# Editing a minibinder against a YHS domain-containing protein

A leucine on one helix of the target, a YHS domain-containing protein from Pseudomonadota, sits at the heart of this site, where the helix and sheet of a 65-residue minibinder close around it. All structures and outcomes here are computed, and nothing has been measured.

Target sequence: MSADRNIEATFCFADIAGYTALTDTHGELAAADLVDEFVELIGKSVGSRGHLQSLTGDCAFLIFSDPLVAIDALSALYRLVADRQNFPVIRAGLHHGSSLYRGNSHFGSAVNIAARIAAQAIGGQILCSKQIADMIVQAGLADIAVKHQGAVLLKNLPQPIDLYELVLSGSSRQYAIDPVCKMQVDTQRAAGDLHFNDRTYWFCSLACVERFAKQPSSYIQV

Starting binder: SNLSLLDRIRRAVDRLRRRVLAGEPDFVPPPITIPFFDDDGLLGHLIIHLARDDDGNVRYYFYVQ

Structure prediction before any mutation:
Amino acid sequence: MSADRNIEATFCFADIAGYTALTDTHGELAAADLVDEFVELIGKSVGSRGHLQSLTGDCAFLIFSDPLVAIDALSALYRLVADRQNFPVIRAGLHHGSSLYRGNSHFGSAVNIAARIAAQAIGGQILCSKQIADMIVQAGLADIAVKHQGAVLLKNLPQPIDLYELVLSGSSRQYAIDPVCKMQVDTQRAAGDLHFNDRTYWFCSLACVERFAKQPSSYIQV
Amino acid sequence: SNLSLLDRIRRAVDRLRRRVLAGEPDFVPPPITIPFFDDDGLLGHLIIHLARDDDGNVRYYFYVQ
């Protein structure tokens, strides 16, 4: 057991958008199957380039040596997710900084900042802090656009931080919320859509379509 | 006596695959219908059409009739 040490790394939190509503709607077994699938995709995309430090429900905590390695792995993950028929939309947040490494765990403000950045993301987004955005711009990656999102005050931080969106080439950012299970779905990858009473409803699965058909008023706002 | 919607969809997808492999790449199976309700009872039917997209994935098209 060696002494504690500070580790400089890129911290990433990635999760399934709308996972809590999925569990309530489709049951724990279906939710667990989706998480198993998500972990498999993480393994294929991250490989040896990073580390899956922990999984809490559907939220994966990933650690990488630097921002360019992190975005390369996330680009692969987002591609694998986008290629899956009827798989939920994911979101992620990235921050680079120091942590205290102790007892096979990471502690400190950098880890907390990464988690809070991820919580700001909508489905399909990758959000990051300025240092990461600057490094990606300087690297000149042709397949990644960097969009300034503005400054936000994160919980328990004394000052706002600037957030940036990393937009992967060819990615869709059109999403909808399934009215039944509340999962966020990419409209290009949804099971299907329904026009009804001058509204369009998008569904993640046929099970949700069937539930909707049995009692639409239970799922229609207003 | 009644097949679930998922069983009916599975059968339709299997038929689609078999017909495509047999040299009918443009085959479209008959639509599947299920009851569609409002607060007052049966409103009509949800119609589910199956078709393949350009990537070979099955897509579903829904409308109420």

That leucine is target Leu206, met by Leu6 and Ile9 of the binder's helix and Tyr60 and Phe62 of its third strand. Nearby, binder Phe36, Leu43 and Val64 gather around Phe196 on a target strand. Each mutant is built on and compared with the current lead, initially the starting binder.

## 1. Pro25Glu

Pro25Glu is predicted to be neutral. The proline lies in a binder loop with no persistent target contact, and the glutamate cannot be placed reliably, so there is little to interpret. The starting binder remains the current lead.

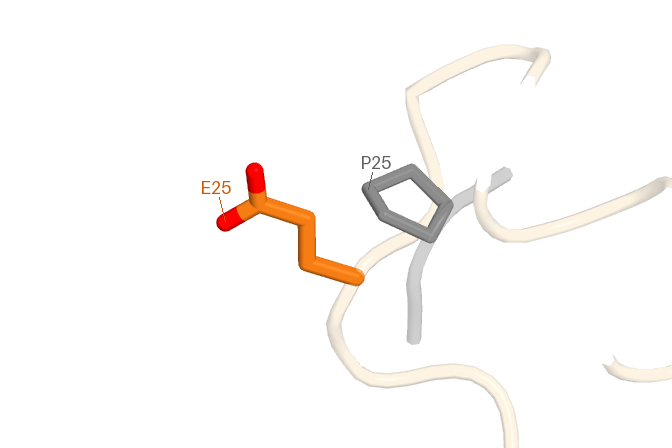
Pro25Glu, with no target residue near enough to draw; close-ups show the old side chain in gray, the new in orange and target residues in blue. Dashes in these pictures mark polar contacts in a single prediction; the text counts only contacts that most of the models share.

## 2. Tyr61Lys

Tyr61Lys, on the binder's third strand, is predicted to be beneficial, and this mutant becomes the current lead. An aromatic ring gives way to a flexible, positive side chain, but neither holds a steady contact with the target in this comparison. The contacts leave the gain unexplained.

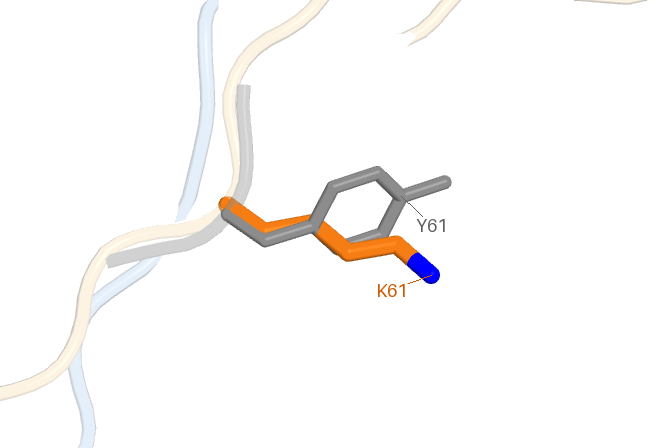
Tyr61Lys, with no target residue close enough to show.

## 3. Leu43Tyr

The prediction for Leu43Tyr is neutral, so leucine stays. From the binder's second strand, either side chain rests against target Phe196, and the ring and hydroxyl find no additional partner.

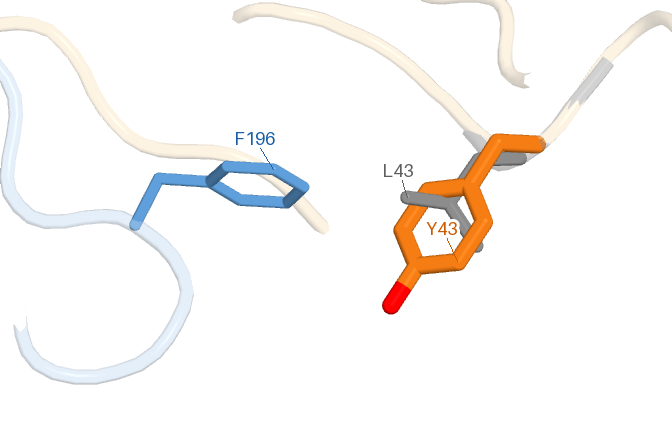
Leu43Tyr beside target Phe196.

## 4. Gly44Arg

Gly44Arg is predicted to stabilize the complex greatly and is carried forward. The second-strand glycine has no lasting target contact, and the arginine only grazes target Phe196 and Ala213, but the binder shifts its pose. Binder Leu5 and Phe36 now reach target Lys214, and binder Leu6 reaches Glu210. In exchange, binder Ile34 leaves target Ala213, and Phe36 leaves target Phe196 and Phe212.

The gain probably owes more to this repositioning than to the arginine's own contacts. Replacing a flexible glycine may also steady the strand.

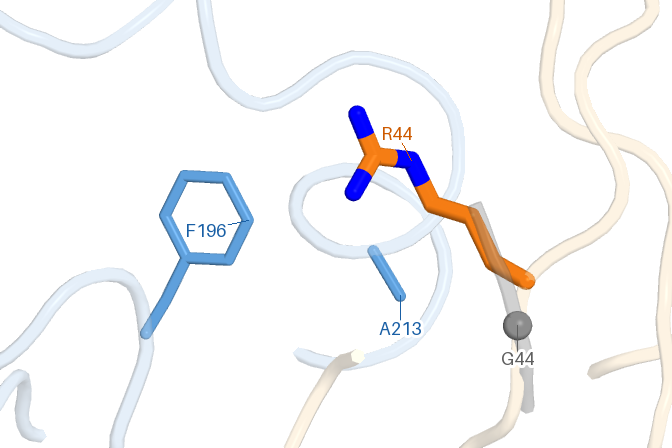
Gly44Arg with target Phe196 and Ala213.

## 5. Phe62Asp

Phe62Asp is predicted to be strongly deleterious and is dropped. In the current lead, this third-strand residue pairs its backbone with target Asp193 and His195 while its ring covers Leu194, Leu206 and Val209. The mutant yields no reliable pose. Aspartate likely removes that hydrophobic packing and puts a charge where burial is costly.

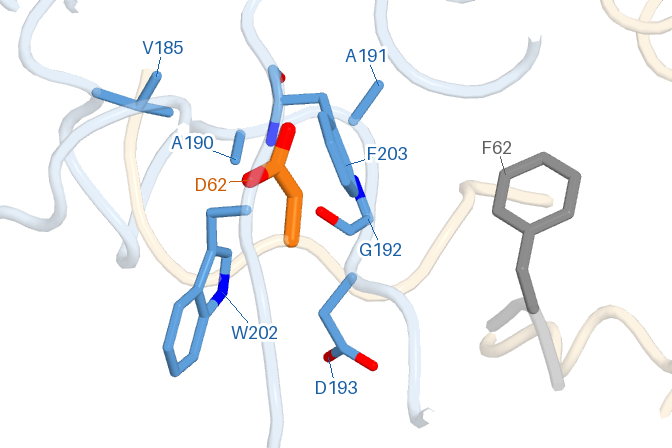
Phe62Asp laid onto the current lead's pose, near target Ala191, Gly192, Asp193, Trp202 and Phe203.

## 6. Leu5His

In the binder's helix, Leu5His is predicted to destabilize the complex severely, so leucine is retained. It lies against target Glu210 and Lys214, charged residues whose methylene stems offer a nonpolar surface. The more polar histidine may suit that surface poorly, although its own placement is too uncertain to read.

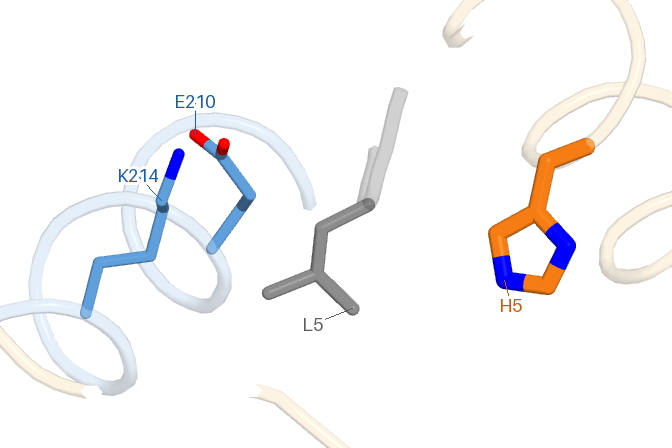
Leu5His superimposed on the current lead's pose, with target Glu210 and Lys214.

## 7. Leu5Arg

Leu5Arg is also predicted to be strongly deleterious and is discarded. Arginine could in principle pair with target Glu210, but it would also bring positive charge close to Lys214, and no dependable binding geometry emerges. As with histidine, losing leucine's nonpolar packing is a plausible cause.

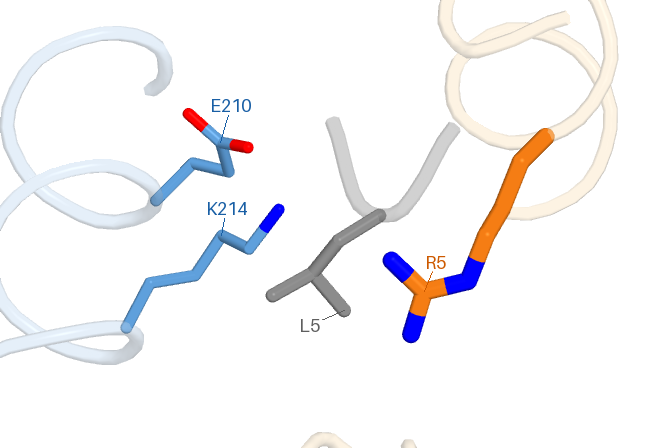
Leu5Arg overlaid on the current lead's pose, with target Glu210 and Lys214.

## 8. Leu6Ile

Leu6Ile is predicted to be neutral and is not adopted. Both isomers reach from the binder's helix to target Leu206, Ala207 and Glu210, suggesting that this patch is indifferent to where the side chain branches.

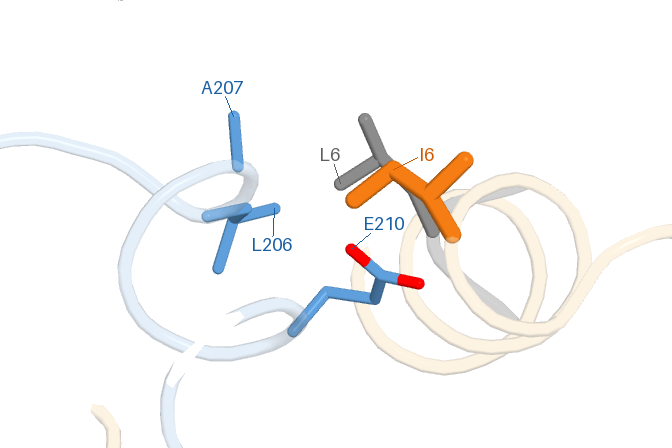
Leu6Ile against target Leu206, Ala207 and Glu210.

## 9. Leu6Met

Leu6Met likewise has a neutral predicted effect. Methionine keeps leucine's target partners, as one might expect of a similarly sized hydrophobic residue. Elsewhere, binder Lys61 picks up target His195 while binder Phe36 loses Lys214. The current lead is unchanged.

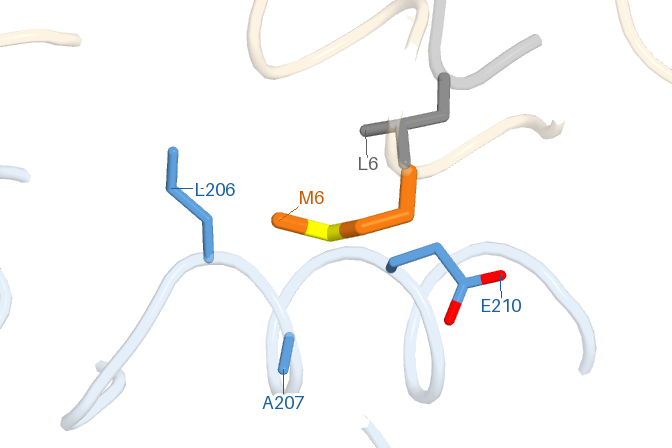
Leu6Met against target Leu206, Ala207 and Glu210.

## 10. Val64Leu

Val64Leu is predicted to stabilize the complex, and it joins Tyr61Lys and Gly44Arg in the current lead. This third-strand position keeps its backbone hydrogen bond to target His195 and its packing with Phe196 and Ala213, but trades Leu194 for Phe212. Leucine's extra reach seems to fill the space between the target's strand and helix better, even though binder Phe36 loses touch with target Lys214.

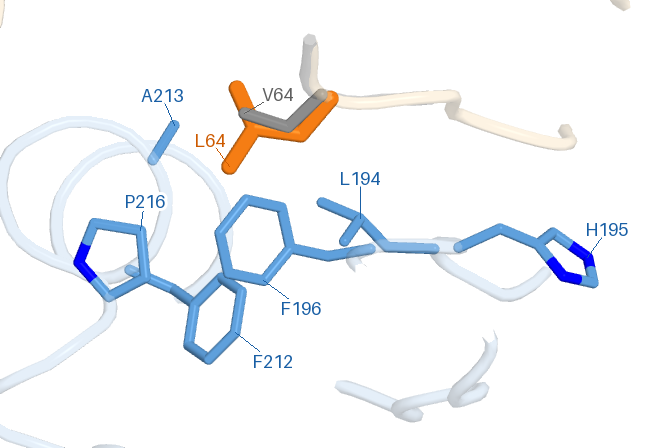
Val64Leu among target Leu194, His195, Phe196, Phe212, Ala213 and Pro216.

## 11. Leu64Tyr

Leu64Tyr is predicted to be deleterious, so leucine stays. Tyrosine preserves the contacts with target His195, Phe196 and Ala213, adds Leu194 and Pro216, and hydrogen-bonds to the Ala213 backbone. However, it gives up target Phe212, and binder Arg44 comes away from Phe196. Of valine, leucine and tyrosine, only leucine reaches Phe212, so that fit may matter more than the added contacts.

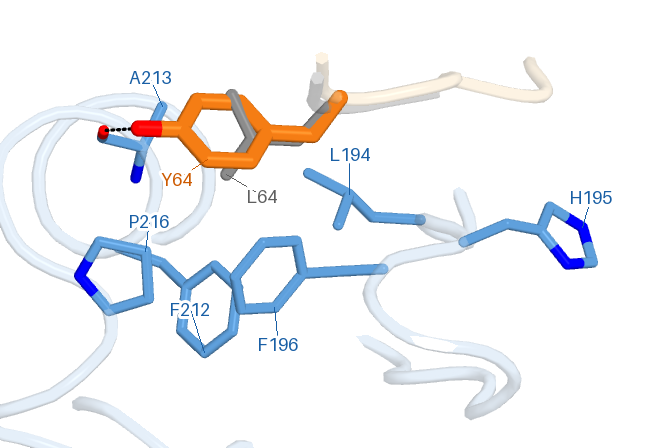
Leu64Tyr among target Leu194, His195, Phe196, Phe212, Ala213 and Pro216.

## 12. Tyr60Trp

On the same binder strand, Tyr60Trp is predicted to be neutral and is set aside. Both residues form backbone hydrogen bonds with target Ala191 and Asp193 and lie against those residues, Gly192 and Leu206. The larger indole also reaches target Val209, to no evident advantage.

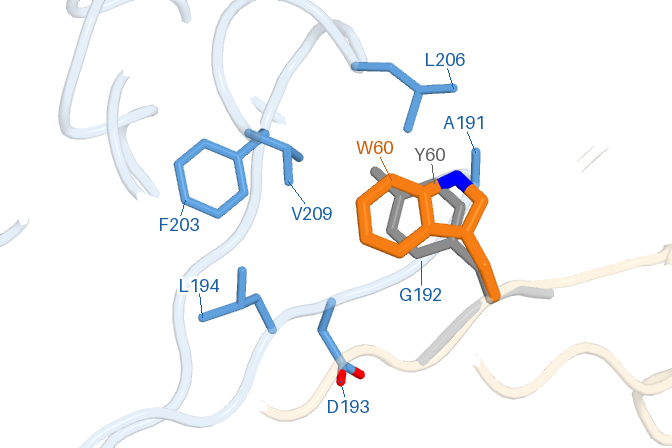
Tyr60Trp with target Ala191, Gly192, Asp193, Leu206 and Val209.

## 13. Asp38Thr

Asp38Thr, in the binder's first strand, comes out neutral in the prediction, and aspartate remains. Either residue leans on target Lys214, which suggests that this contact does not depend on a negative charge.

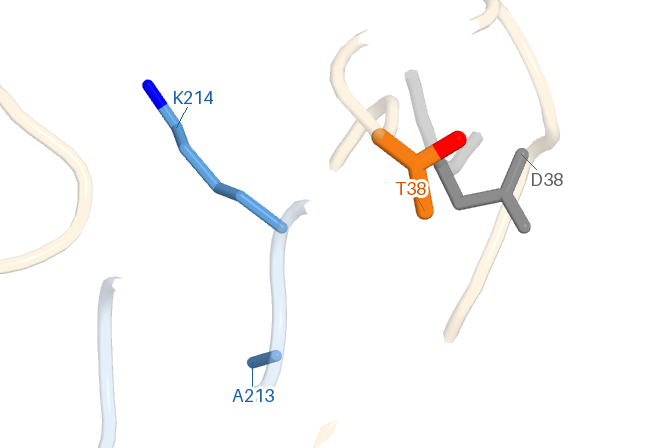
Asp38Thr near target Ala213 and Lys214.

## 14. Leu5Phe

Leu5Phe is predicted to be neutral, leaving the current lead in place. The ring keeps target Glu210 and Lys214 and adds Ala213, while binder Phe36 regains Lys214. Set beside histidine and arginine, this mutant suggests that nonpolar character matters more here than exact size.

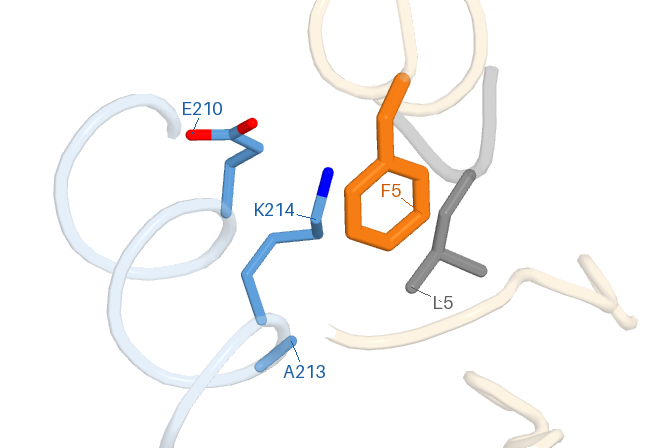
Leu5Phe with target Glu210, Ala213 and Lys214.

## 15. Arg59Val

Arg59Val is predicted to destabilize the complex and is not kept. From the binder's third strand, arginine reaches a target loop, hydrogen-bonding to the backbone of Gln188 and Ala190 and lying along Arg189. Valine maintains none of this, and binder Tyr60 also loses target Gly192. Valine generally suits strands, but its short, nonpolar side chain apparently cannot replace those bonds.

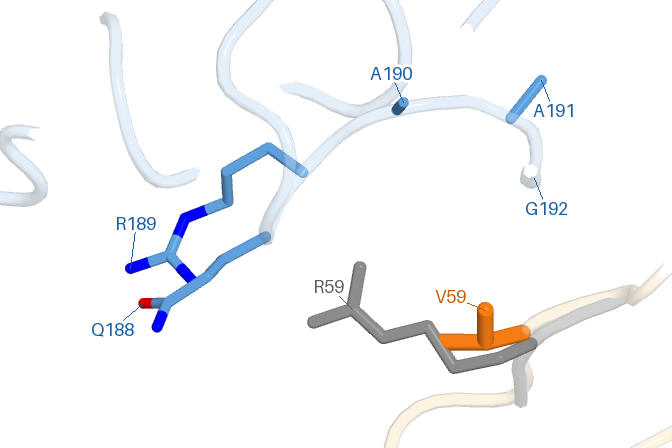
Arg59Val beside target Gln188, Arg189, Ala190, Ala191 and Gly192.

## What the target wants from a binder

The best design overall carries Gly44Arg, Tyr61Lys and Val64Leu, and is predicted to form a far more stable complex than the starting binder.

Final binder: SNLSLLDRIRRAVDRLRRRVLAGEPDFVPPPITIPFFDDDGLLRHLIIHLARDDDGNVRYKFYLQ

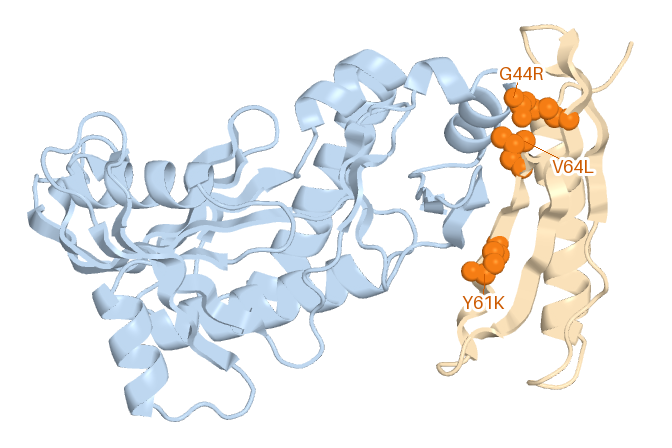
The whole final complex, with the target in pale blue, the binder in pale orange and side chains that differ from the start as orange spheres.

In this confidently modelled interface, binder Tyr60, Phe62 and Leu64 pair their backbones with the target from Ala191 to His195. Binder Lys61 now makes a salt bridge with target Asp193 and a hydrogen bond with His195. These may help explain its benefit, although neither appears when the edit is first made.

The predictions favor this paired strand with hydrophobic side chains facing the target's helix: aromatics at binder positions 60 and 62 over target Leu206, and leucine at 64 reaching target Phe212. Alongside them, they favor arginine at binder position 59 for the target loop and lysine at 61, with arginine over glycine at 44, perhaps for its effect on the pose. On the binder's helix they favor nonpolar residues, accepting leucine or phenylalanine at 5 and leucine, isoleucine or methionine at 6.

They disfavor aspartate at binder position 62 and histidine or arginine at 5 most strongly, followed by tyrosine at 64 and valine at 59. Extra aromatic bulk at 5, 43 or 60 brings no predicted gain.